The binder covered a patch of a Glycomyces protein made of a short helix, with both hydrophobic and charged side chains exposed, and the acidic tail that follows it. This target is annotated as a methylated-DNA-[protein]-cysteine S-methyltransferase DNA binding domain-containing protein, and the sequence used may be just one domain of it.

Target: MTTEREWELVRRVVEALPEGTWTSYGDLAELIGTGPRQVGAYMRDGSVEQAYRVLTAGGTVSEGFRWADGRTGKDVPDLLREDGVTVSSKGRADRSQRMSVYDLKLLAAELDDPDGTEPDDTDDWTYTEIS

Starting minibinder, 77 residues: MYELVKRLLRHLKRRPEKYAEILIDYFLAQARKYPAEKERYRREFYGYLEQAYRRGSITREQARRFFEEFERRLAKV

In silico complex, binder last:
């Protein structure tokens, strides 16, 4: 049974998607341990900002996608392009811009504790050869 | 994407086992996606673990365990 906390995580992750990225119903479902249809139903309630950035695994607008006013998602490819997502003439968003479940886990971790680190500066992290 | 990895490292001290597993999964996914870069991802992951140790975010034993787990799973990639 998917909890309210898990759905709140989905909402926050979708609303925090970086510019030029998209994700899929399947990736979100995997993030919280549910199915893509359940994620689709959650997205249809209209309360998630940037819900148009959640696409099918193939990078297309779901046939079930609706704006709050009931319109279909015919304008979504153009909105994605305005957001920096490459979308083909067939309406397929570029796979290289997809945030997989692994990318979503990184984003979710940042949302958990955005300013809870010690004053140590990790911006200088570099690869170090270890002998 | 490296920005998210760097930010996750800031949280490692608080929950080292959880965030190390997220990092391991991420780098293994990269190695599967780009097999020709497998050695680069190994070096990058090890570098992040060493820096976490140097900054006191994890113990030497934790770093060894996380690296060993990564190597074990990388061998199957």
């Amino acid at each position: 049974m998917t909890t309210e906390r898990e759905w709140e995580l989905v909402r926050r992750v979708v609303e925090a998607l970086p510019e030029g990225t998209w994700t899929s119903y399947g990736d979100l479902a995997e993030l919280i341990g549910t199915g893509p249809r359940q994620v689709g139903a959650y997205m249809r309630d209209g309360s998630v900002e940037q819900a148009y950035r959640v696409l099918t695994a193939g990078g297309t607008v779901s046939e079930g996608f609706r704006w709050a006013d009931g319109r279909t998602g015919k304008d979504v490819p153009d909105l994605l392009r305005e957001d920096g997502v490459t979308v083909s003439s067939k309406g397929r968003a570029d796979r290289s811009q997809r945030m997989s479940v692994y990318d979503l886990k990184l984003l979710a971790a940042e949302l958990d504790d955005p300013d809870g680190t010690e004053p140590d500066d990790t911006d200088d992290w570099t690869y170090t050869e270890i002998s | 994407m490296y920005e998210l990895v760097k930010r996750l490292l800031r949280h490692l001290k608080r929950r080292p086992e959880k965030y190390a597993e997220i990092l391991i999964d991420y780098f293994l996914a990269q190695a599967r996606k780009y097999p020709a870069e497998k050695e680069r991802y190994r070096r990058e992951f090890y570098g992040y673990l060493e820096q976490a140790y140097r900054r006191g975010s994890i113990t030497r034993e934790q770093a060894r365990r996380f690296f060993e787990e990564f190597e074990r799973r990388l061998a199957k990639v």

At the start, binder helices 1 and 2 lay against the target from about M99 to D113, while helices 1 and 3 met the tail around target W125. Each variant was made from the best design so far, called the parent, and compared with it. All the structures and changes in binding described here were computed, and none was measured.

## Variant 1: L4M+K13E+A29K

In binder helix 1, L4 rested on target L106 and L107, while K13 had no regular partner. A29, in helix 2, sat against target Y102. Computed binding went down, and the parent was kept. The variant could not be placed reliably on the target. Disturbing either nonpolar contact could have hurt, as could the charge reversal, but the effects cannot be separated.

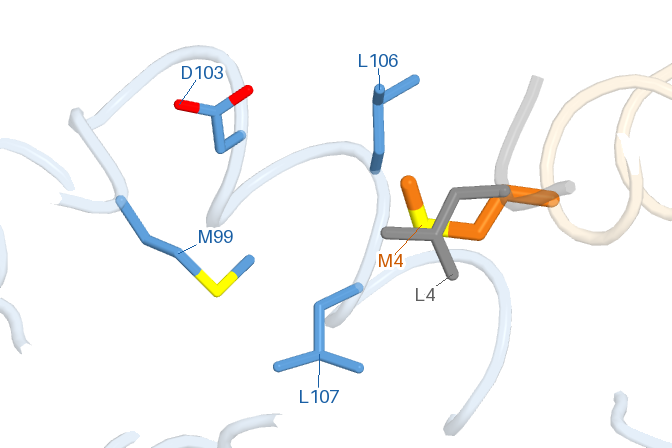
L4M laid onto the parent's pose, with the old side chain in gray, the new one in orange and target M99, D103, L106 and L107 in blue. These views use one predicted model apiece and draw its polar contacts as dashes; a bond that most other predictions lack is treated as absent in the text.

## Variant 2: L8Q

L8, in binder helix 1, only grazed target L106 and A109. The variant underperformed in silico and was dropped. No dependable binding mode emerged. Leucine here may help seal the hydrophobic patch or hold the binder's helices together, and a polar amide would suit neither job.

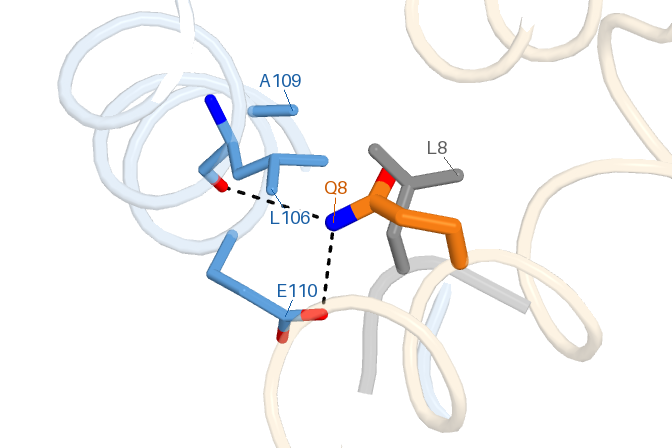
L8Q beside target L106, A109 and E110.

## Variant 3: Y26W

From binder helix 2, Y26 lay against target Y102 and L106. The predicted effect was strongly positive, and this variant became the parent. W26 kept those contacts and added a hydrogen bond to target D103, while binder I22 gained contact with target L106. The indole probably suited this spot because it offers a broader nonpolar face together with an NH that can donate to a neighbouring carboxylate.

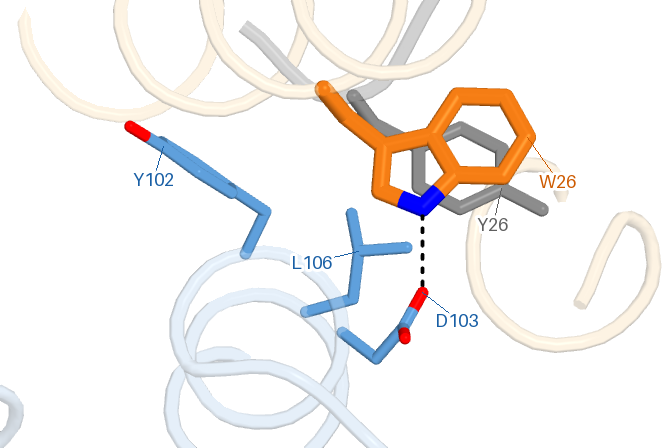
Y26W with target Y102, D103 and L106.

## Variant 4: R14M+A29I+A52F

Binder R14, in helix 1, formed a salt bridge with target D113. A29 touched target Y102, and A52, in helix 3, touched target W125. By the score, the combination was far inferior, so the parent stood. The modelled complex was too uncertain to read. Methionine cannot form the salt bridge, and the bulkier replacements for alanine may have crowded the target's rings, but no single mutation can be blamed.

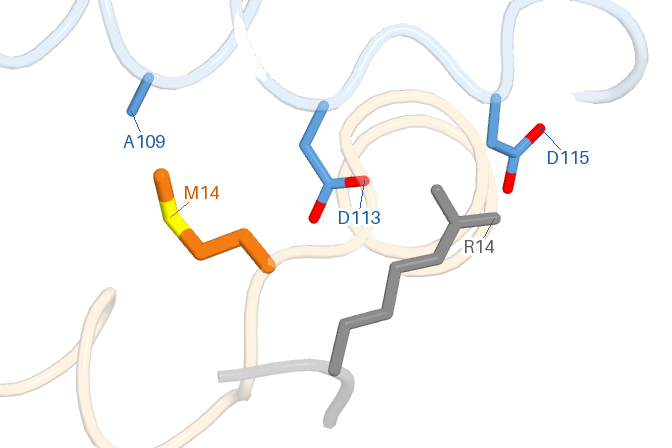
R14M overlaid on the parent's pose, near target A109, D113 and D115.

## Variant 5: Y48F

Y48, in binder helix 3, made only glancing contact with target W125 and Y127. Removing its hydroxyl sent computed binding sharply down, and tyrosine was retained. F48 did settle against target W125, but the binder shifted: its A52 and R55 came away from that tryptophan, and its I22 left target L106. The hydroxyl may have favored the original arrangement, with the new local contact coming at the expense of others.

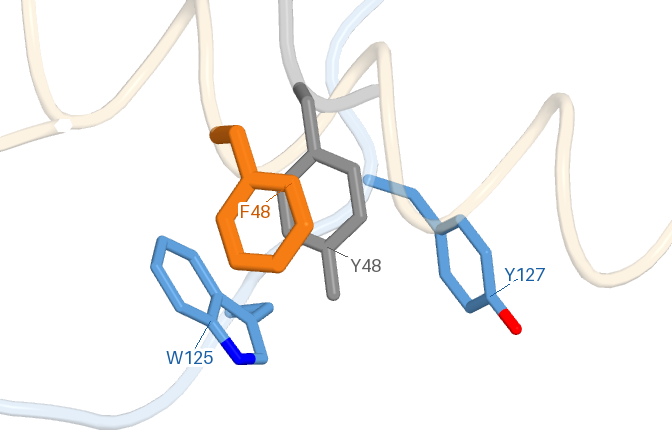
Y48F next to target W125 and Y127.

## Variant 6: H11R

H11, in binder helix 1, leaned on target D113 at the start of the acidic tail. The variant outperformed the parent in silico and replaced it. R11 still lay against target D113 and now hydrogen-bonded to its backbone, while binder R14 gained contact with target G116. Arginine's reach and positive charge plausibly suited a loop rich in carboxylates and exposed carbonyls.

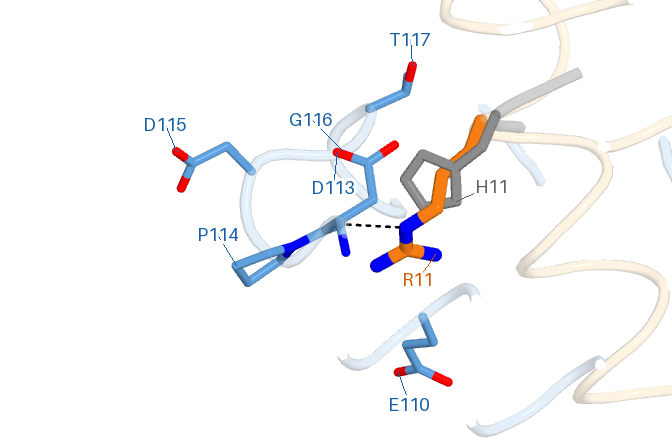
H11R with target E110 and the loop from D113 to T117.

## Variant 7: I22W

I22, in binder helix 2, nestled against target K105 and L106. Tryptophan had a large negative predicted effect and was not kept. W22 touched target K105 and A109 but no longer L106. The ring was probably too big for the space that isoleucine filled beside that leucine.

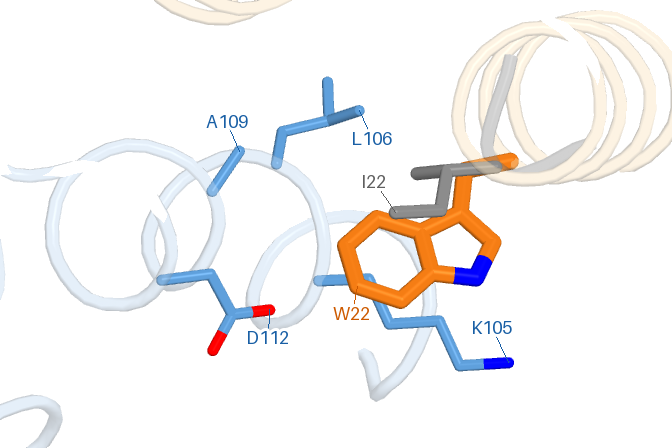
I22W among target K105, L106, A109 and D112.

## Variant 8: L9W

L9, in binder helix 1, was in contact with target W125. Computed binding was essentially unchanged, and the parent stayed. W9 met the same residue, and binder R7 picked up contact with target E110. There seemed to be room for a larger side chain here, but little to gain from it.

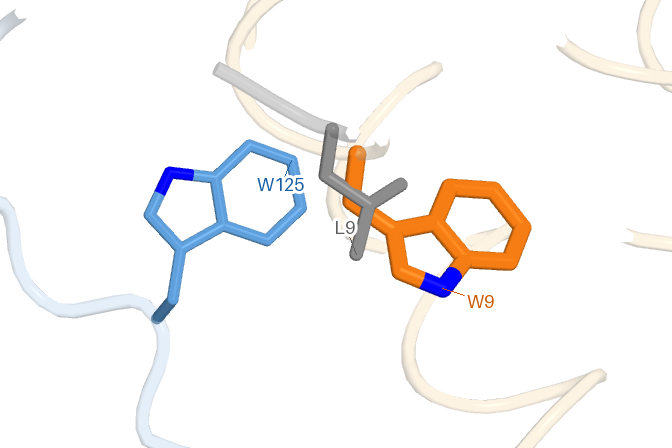
L9W alongside target W125.

## Variant 9: R11E

Binder R11 lay against target D113 and donated a hydrogen bond to its backbone. With the charge reversed, the variant was far inferior by the score and was discarded. Its position on the target could not be established. Glutamate's side chain cannot donate that bond, and the acidic loop probably repelled it.

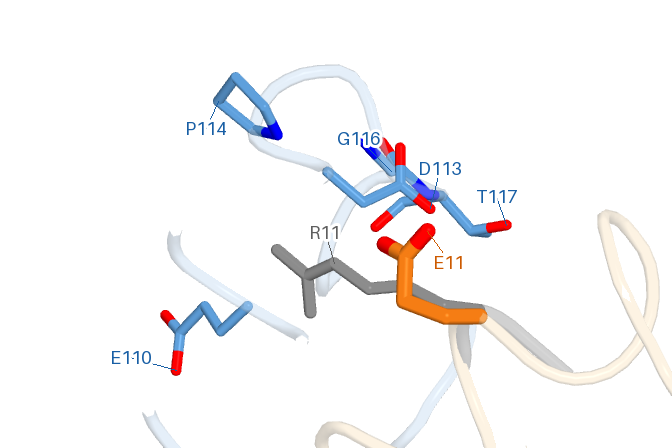
R11E placed on the parent's pose, with target E110, D113, G116 and T117.

## Variant 10: K18E+L49I+R60E

K18, L49 and R60 belonged to binder helices 2, 3 and 4, and none touched the target consistently. Computed binding fell steeply, leaving the parent in place. The new residues made no lasting contact either, but the binder moved and its R14 lost target G116. The contacts explain little here. The added negative charge may have been unfavorable near an acidic target, or L49I may have altered the binder's core.

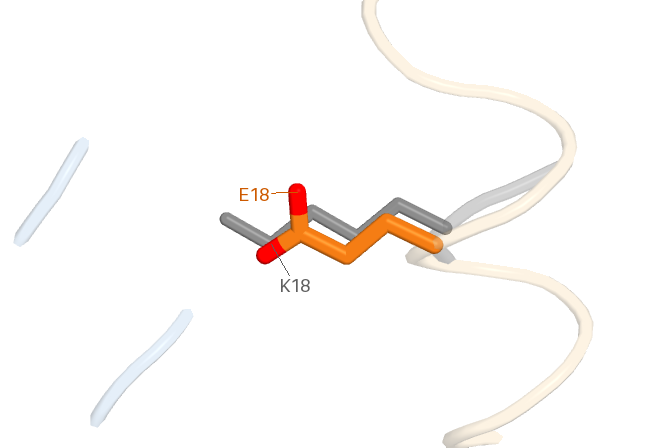
K18E, with no target residue near enough to be drawn.

## Variant 11: Y19M

Y19, in binder helix 2, covered target A109 and hydrogen-bonded to target D113. The variant underperformed badly in silico, so tyrosine stayed. M19 hardly reached target A109, the hydrogen bond was gone, and binder R14 lost its packing against target D113 and G116. New contacts from binder M1, R7 and L8 did not compensate. Tyrosine likely tied the target's helix to its loop, using the ring for one and the hydroxyl for the other.

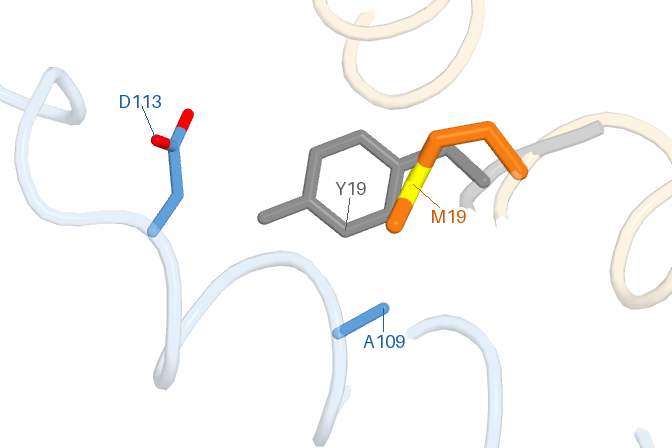
Y19M with target A109 and D113.

## Variant 12: L4R+I22L+Q51M

Binder L4 touched target L106 and L107, I22 touched target K105 and L106, and Q51, in helix 3, lay on target W125. The predicted effect was strongly negative, and none of the mutations was carried forward. There was no trustworthy model of the complex. A charged arginine against the target's leucines is a reasonable suspect, although it was not tested alone.

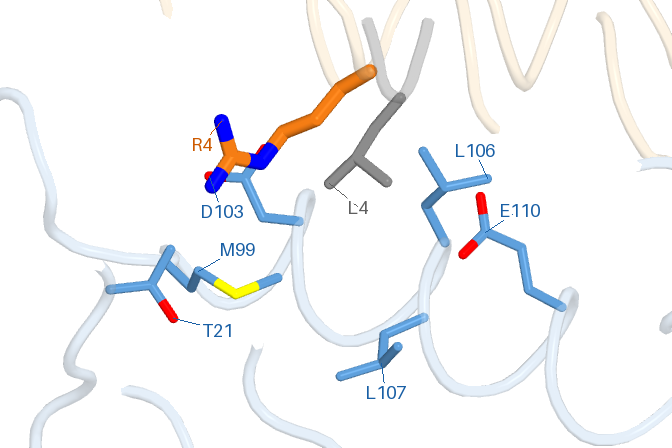
L4R near target M99, D103, L106, L107 and E110.

## Variant 13: D25E+K33E+G47L

In binder helix 2, D25 rested against target Y102 and K33 had no stable partner. G47, in helix 3, just brushed target Y127. Computed binding went up, and all three mutations entered the parent.

E25 stayed on target Y102 and formed a salt bridge with target K105, presumably helped by its extra methylene. E33 paired with target R95, whereas L47 had no persistent contact. Binder L9 and A52 lost target W125, and R14 lost target G116. The new charge pairs may have outweighed those losses, but no mutation's contribution was isolated.

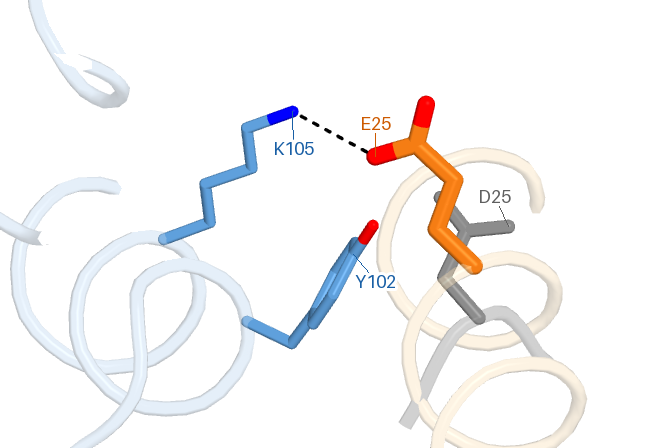
D25E beside target Y102 and K105.

## Variant 14: V5I+Q30D+Q51M

V5, in binder helix 1, touched target L106, Q30 in helix 2 had no regular partner, and Q51 lay on target W125. The variant was much inferior by the score and was set aside. With no reliable placement, its contacts could not explain why. Both variants containing Q51M fared poorly, but each carried other mutations too.

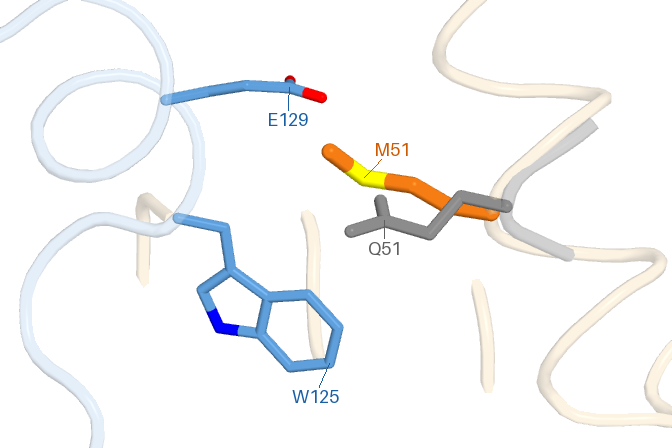
Q51M superimposed on the parent's pose, with target W125 and E129.

## Variant 15: L8I+R11H+R55K

In this parent, binder L8 sat on target L106, R11 lay along target E110 and T117, and R55, in helix 3, rested on target W125. The combination underperformed by a wide margin in silico, and the parent was retained.

I8 touched target L106 and A109, H11 hydrogen-bonded to target E110 and the D113 backbone, and K55 met target D124 and W125. Binder L9 and Y48 also gained contacts with the tail, though R14 no longer packed against target D113. This busy interface does not explain the drop. Giving up the arginine at position 11 may have contributed, in line with variant 6.

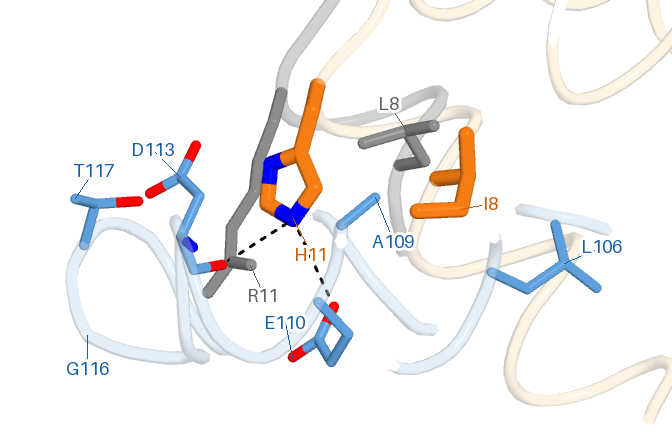
R11H and L8I with target L106, A109, E110, D113 and T117.

## Variant 16: R10E

R10, in binder helix 1, touched target P119. The predicted effect was about neutral, and the mutation was not adopted. E10 lay against target W125 instead, as did binder K6 and L9, while Y48 reached target Y127. The tail may have been flexible enough to accommodate the reversal, and the arginine had no salt bridge to lose.

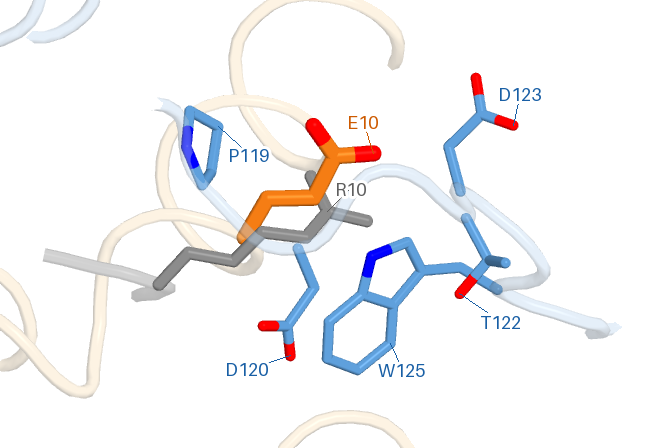
R10E by target P119, D120, T122, D123 and W125.

## Variant 17: R11E

This repeated the mutation of variant 9 in the newer parent, where binder R11 contacted target E110 and T117. Computed binding went down, and arginine was kept. E11 ended up close to the negative charge of target D113, which supports repulsion as the reason in both backgrounds.

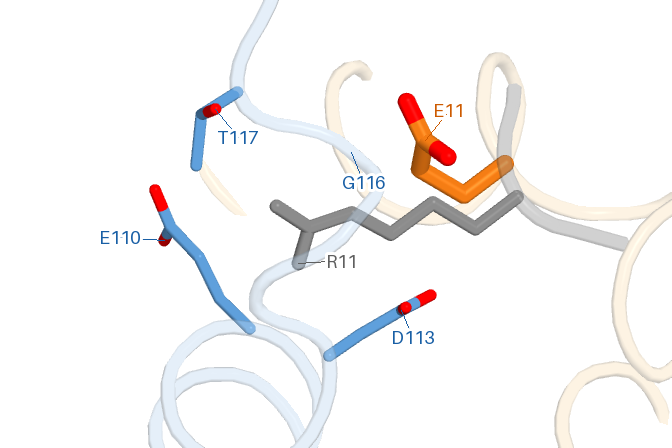
R11E with target E110, D113, G116 and T117.

## The best design and what the predictions favored

Variant 13 was the best overall. It carried H11R+D25E+Y26W+K33E+G47L, was far superior to the start by the score, and had a confidently predicted interface.

Final design: MYELVKRLLRRLKRRPEKYAEILIEWFLAQAREYPAEKERYRREFYLYLEQAYRRGSITREQARRFFEEFERRLAKV

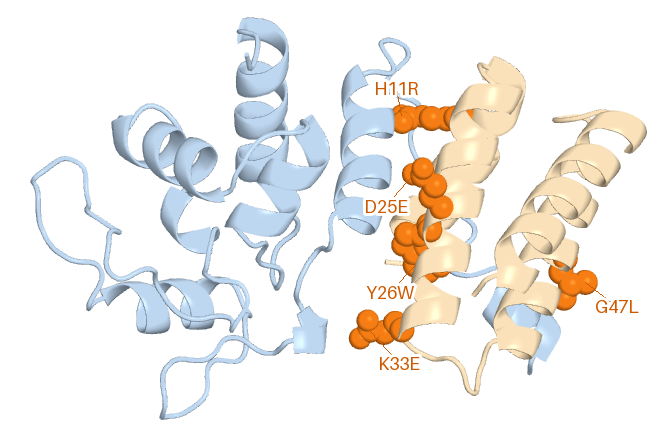
The final complex, with the target in pale blue, the binder in pale orange and side chains that differ from the start as orange spheres.

The predictions favored a fitted hydrophobic centre around target L106, supplied by binder L4, V5, L8, I22 and W26. The clearest gain came from tryptophan at 26, which covered target Y102 and L106 while hydrogen-bonding to D103. Bulk was no general remedy, since tryptophan was strongly disfavored at binder position 22 and made no real difference at 9. Polar glutamine was disfavored at 8.

Around that centre, the preferred charge depended on the local surface. The acidic stretch of target E110, D113 and D115 was met by binder R7, R11 and R14, with the direct evidence at position 11, where arginine was preferred to histidine and glutamate. Toward target K105 and R95, the best design used glutamates at binder positions 25 and 33, although these were tested only together and with G47L. Binder Q51 and R55 held target W125.

The predictions also favored keeping tyrosine at binder positions 19 and 48, even though the latter's contacts looked minor. The changes to avoid were removing those tyrosines, crowding position 22, making the centre more polar and placing an acid at position 11, facing the target's acidic loop.